Side-chain replacements in a minibinder against Clostridium 5-formyltetrahydrofolate cyclo-ligase

Target, 5-formyltetrahydrofolate cyclo-ligase from Clostridium: MKDKDRIRKIIKNKRSSLNKIDKEIKDENIFNKVIESKIYKKSKAIFIYVSFNGEVDTHRIIKYSLNNGKIVCVPKVISNSKYMNAVKINSFEELIKGTYGILEPKDSCELVDKKDIDLVLIPGMAFDKEGRRIGYGGGFYDVFLRKIEDKVPKVALAYKFQILNSIPYEEHDISVDRIISD

Starting binder: MRLNYKELAEYLKEKGLIQFLPLFDPDKDFFVVEDSGEIHIFVEKDGIDYRYIYDKKSRILTVEAEPINQ

All structures and binding outcomes are computational predictions, and none has been measured.

1. The first replacement is E38T, in the binder's third strand, where glutamate forms a salt bridge with target K14. Introducing it leaves the predicted affinity about the same. Threonine hydrogen-bonds to K14, so a neutral polar partner appears sufficient here. The starting binder remains the working design.

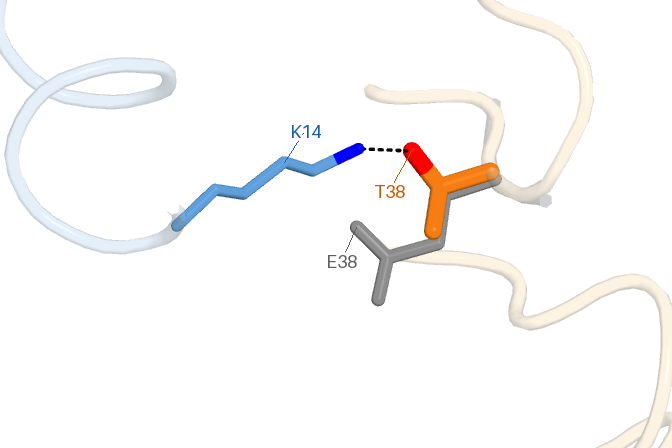
E38T beside target K14, with the old side chain gray, the new one orange and the target blue. Throughout, dashed lines are the polar contacts of just the one model drawn; the text counts only contacts that most of the models share.

2. G37E alters a loop residue with no steady target contact, and R51E a fourth-strand residue that grazes target I10 and N13. Together they strengthen predicted binding. E37 makes no steady contact either, and E51 only brushes I10. The benefit may be electrostatic, since both make the binder more negative opposite a target helix rich in lysine and arginine. Both enter the working design.

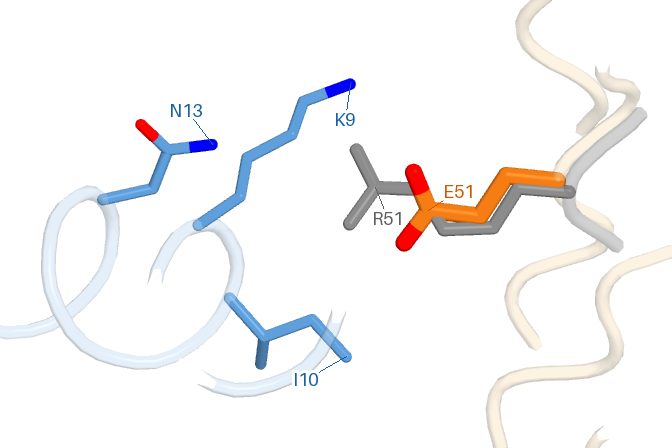
R51E with target K9, I10 and N13.

3. D49E lengthens a fourth-strand acid that pairs with target R6. It yields a binder expected to grip about as firmly as the working design. The salt bridge persists, probably because the flexible arginine accommodates either length. D49 stays.

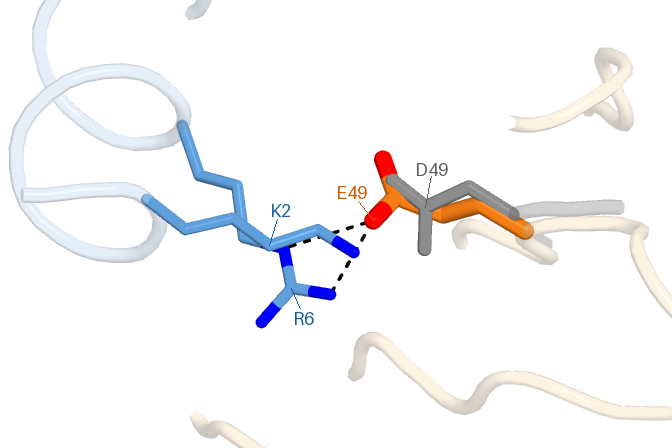
D49E with target K2 and R6.

4. This trial combines R2Q, E34Q and E51M. Binder R2, in the first strand, pairs with target D3 but lies near the like-charged R6. E34, in the second, packs against target N165 and hydrogen-bonds to it through backbone and side chain, while E51 grazes I10. Introducing the set lowers predicted affinity. Q2 trades the salt bridge for a hydrogen bond, Q34 bonds to N165 only through its backbone, and M51 makes glancing contacts. Binder V33 also loses I10, and E44 loses R6. Weakened polar pairing may contribute, though no single replacement can be blamed. None is kept.

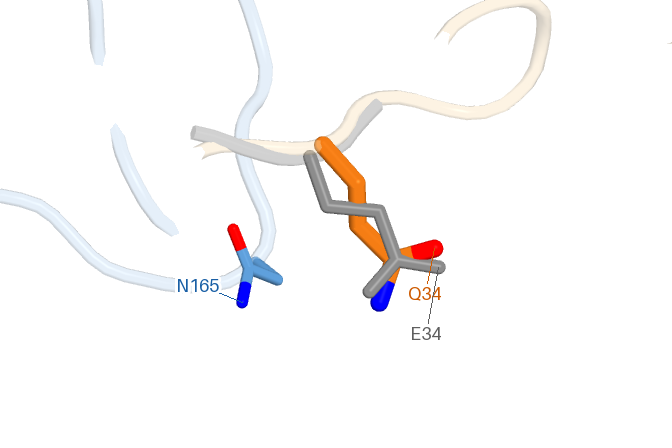
E34Q with target N165.

5. I18P, in the second helix, and S36H, in a loop, replace residues without steady target contacts. They come with E38T, at the acid paired with target K14. The combination strengthens modelled binding. H36 lies against target K160 and F161, binder D35 gains contact with F161, and T38 both hydrogen-bonds to K14 and rests against it. P18 makes no steady contact. Since E38T alone changed little, the added packing around F161 is a plausible cause, although an indirect effect of proline cannot be excluded. All three join the working design.

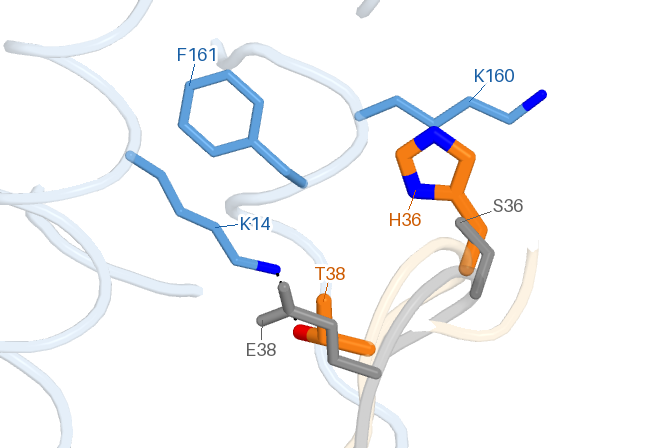
E38T and S36H with target K14, K160 and F161.

6. E34L replaces the glutamate bonded to target N165, and E66L the fifth-strand glutamate paired with target K9. The resulting binder is predicted to grip far less firmly. L34 retains the backbone bond and packing, but its hydrocarbon side chain cannot hydrogen-bond, and L66 merely skims K9. Either lost polar interaction could matter, and the pair is discarded.

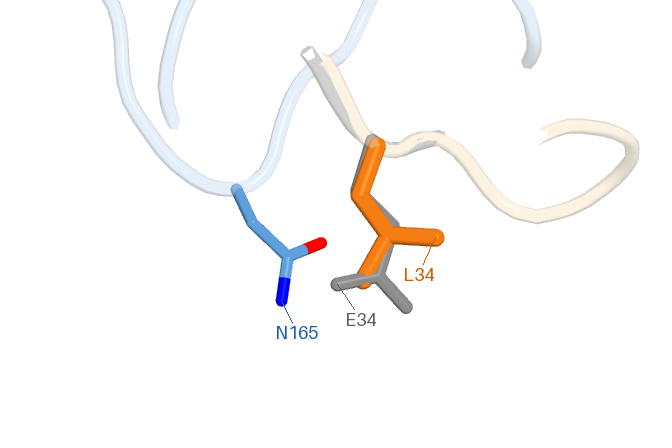
E34L with target N165.

7. H36Y, E37K and T38E change consecutive binder residues: H36 rests on target K160 and F161, E37 grazes K14 and F161, and T38 hydrogen-bonds to K14. Introducing them reduces computed affinity. Y36 keeps the same partners and E38 restores a salt bridge to K14, but K37 has no steady contact and binder D35 loses F161. A larger ring may disturb the loop, or the new lysine may be repelled by the target's own. The working design is unchanged.

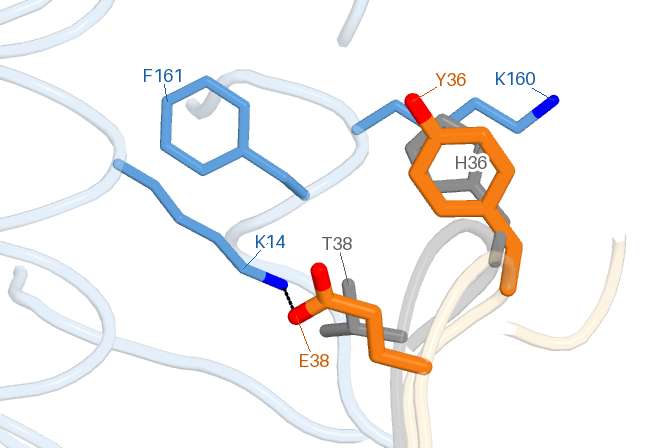
H36Y and T38E with target K14, K160 and F161.

8. E66Q removes the charge from the residue paired with target K9 while preserving its size and polar character. It strengthens predicted binding. Q66 only brushes K9, so its own contacts do not explain the gain, although binder E37 now forms a salt bridge with target K14. The K9 bridge is evidently dispensable, which casts suspicion on E34L in trial 6, though leucine at 66 might carry its own cost. Q66 enters the working design.

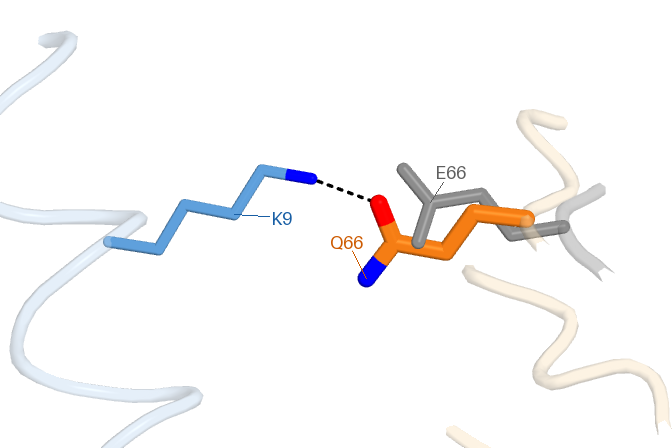
E66Q with target K9.

9. F42M and E44N alter the third strand, where F42 lies against target R6 and I10 and E44 pairs with K2 and R6. Q70K changes the terminal residue, which has no steady contact. The set yields a binder expected to hold much less firmly. M42 keeps the same neighbours, but neither N44 nor K70 engages the target. Binder F31 picks up R6, while the bridges from D49 to R6 and E37 to K14 disappear. Lost charge pairing is a likely cause, perhaps compounded by losing the rigid aromatic ring. None is retained.

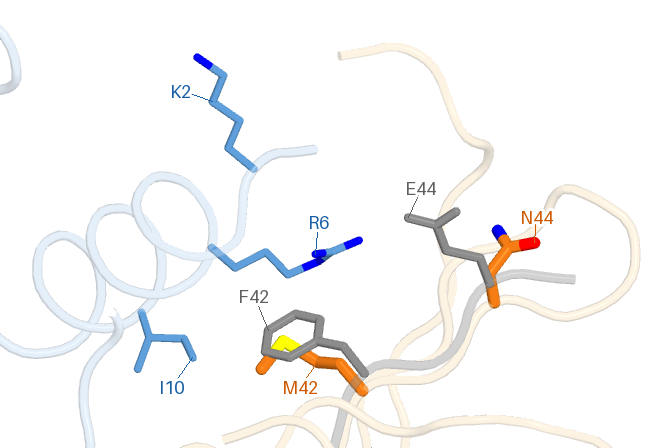
F42M and E44N with target K2, R6 and I10.

10. V33H replaces a second-strand valine nestled against target I7, I10 and L164. Introducing it sharply lowers predicted affinity. Histidine still meets I10 and L164 but loses I7, and neighbouring E34 loses its hydrogen bonds and packing with target N165. New bridges from binder E51 and E64 to target K9 do not compensate. The larger, polar ring probably fits this hydrophobic patch poorly and displaces the strand. V33 stays.

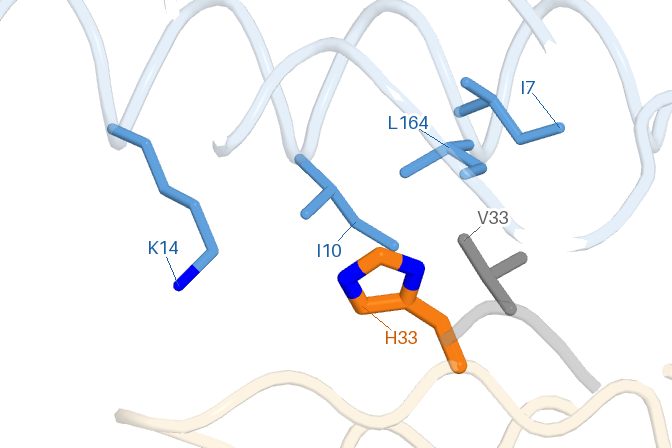
V33H with target I7, I10, K14 and L164.

11. E34D shortens the acid bonded to target N165, and D49E lengthens the one paired with R6. Together they greatly weaken modelled binding. Both keep their interactions, while binder D35 shifts from target F161 to L164, Y11 gains a hydrogen bond to N165, and F31 meets R6. These contacts do not readily explain so large a loss. D49E was neutral in an earlier background, which points tentatively to side-chain length at 34. Neither is kept.

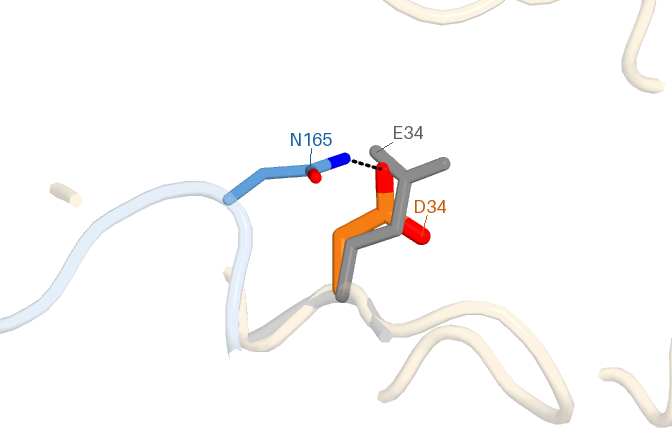
E34D with target N165.

12. R2L and F31H accompany D49E. Binder R2 pairs with target D3, second-strand F31 lies against D3, I7 and P168, and D49 pairs with R6. The variant is predicted to grip far less firmly. L2 only grazes D3, and E49 keeps its bridge. H31 touches D3 and R6, hydrogen-bonding to the latter, but leaves I7 and P168. The lost nonpolar packing and D3 bridge may both contribute. The set is dropped.

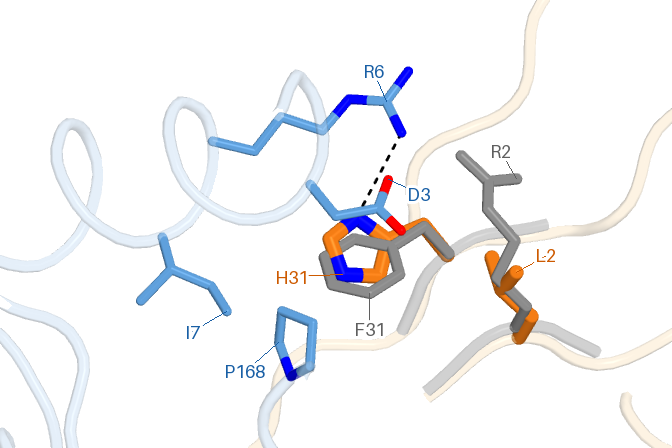
F31H and R2L with target D3, R6, I7 and P168.

13. E34M, D35Q and D49E replace the acids that engage target N165, K14 and R6 respectively; D35, in the loop, also rests on F161. Introducing them greatly reduces computed affinity. M34 loses N165 and only skims L164. Q35 gives up the salt bridge, instead touching I10 and hydrogen-bonding to the F161 backbone. E49 keeps R6, but binder V33 loses I7, and E37 and T38 lose their bonds to K14. The segment seems to shift once its anchors change, and new bridges to K9 again fail to compensate. None is adopted.

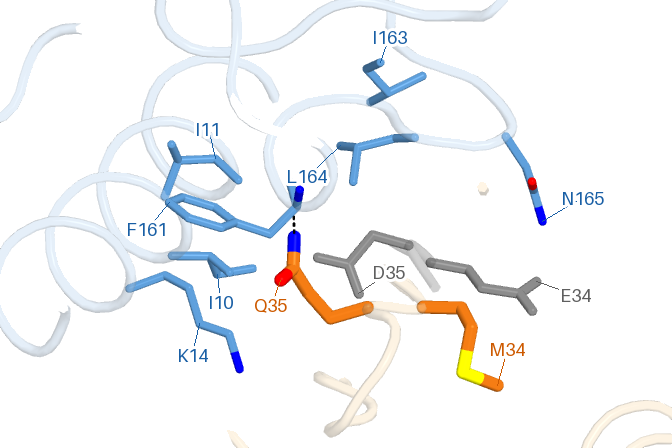
D35Q and E34M with target I10, I11, K14, F161, I163, L164 and N165.

14. This trial combines M1H, H36Q and I68Y. Binder M1 grazes target S166, H36 rests on K160 and F161, and I68, near the C-terminus, has no steady contact. The combination markedly weakens predicted binding. H1 hydrogen-bonds to S166 and Y68 brushes R6, but Q36 has no steady partner and binder D35 moves from F161 to L164. Bridges to K9 reappear. Loss of the ring against F161 is a plausible cause, though it is not isolated. The working design stands.

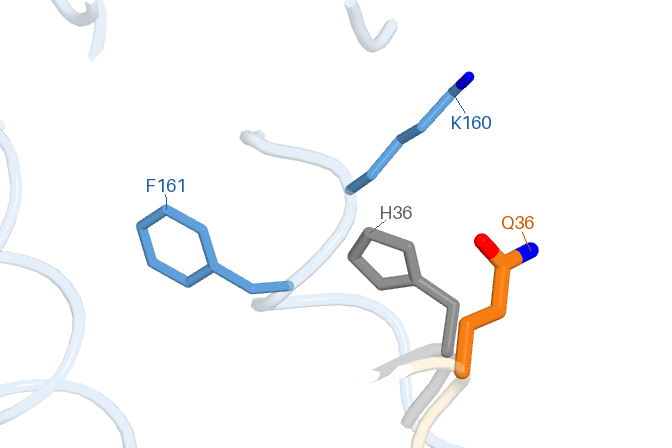
H36Q with target K160 and F161.

15. H36Y enlarges the ring lying on target K160 and F161, while D49E extends the acid paired with R6. They yield a binder expected to grip less firmly than the working design. Both keep their partners, so the contacts offer no clear explanation. Given trials 3 and 7, tyrosine is the likelier cause, perhaps through its greater bulk. Neither is kept.

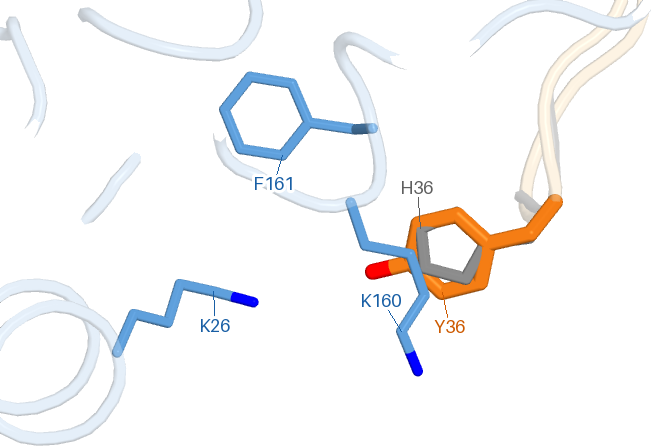
H36Y with target K26, K160 and F161.

The best design overall is that of trial 8, carrying I18P, S36H, G37E, E38T, R51E and E66Q. Its interface is modelled with confidence, and it is predicted to bind far more strongly than the starting binder.

Final binder: MRLNYKELAEYLKEKGLPQFLPLFDPDKDFFVVEDHETIHIFVEKDGIDYEYIYDKKSRILTVEAQPINQ

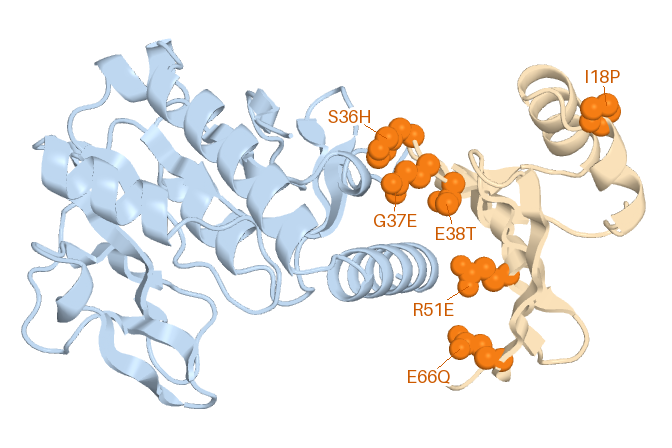
The final complex, with the target pale blue, the binder pale orange and the side chains that differ from the start shown as orange spheres.

The predictions favor a nonpolar centre bordered by polar and mostly acidic residues. Binder F31, V33, H40 and F42 cover target I7, I10, L164 and P168. A small hydrophobic side chain at 33 has the most direct support, while the case for phenylalanine at 31 and 42 rests on combined replacements. Position 34 appears to need glutamate, bonded to target N165 through backbone and side chain, and histidine at 36 fares best against K160 and F161. Around the edge, the models favor acids at 44 and 49 for target K2 and R6, arginine at 2 for D3, and acids at 35 and 37 for K14, which threonine at 38 also serves.

The predictions argue against a bulky polar residue at 33, against shortening or neutralizing the acid at 34, and against stripping the partners of K2, R6 and K14. Salt bridges to target K9 appear not worth pursuing: neutral glutamine is preferred at 66, and new bridges there do not make up for contacts lost elsewhere.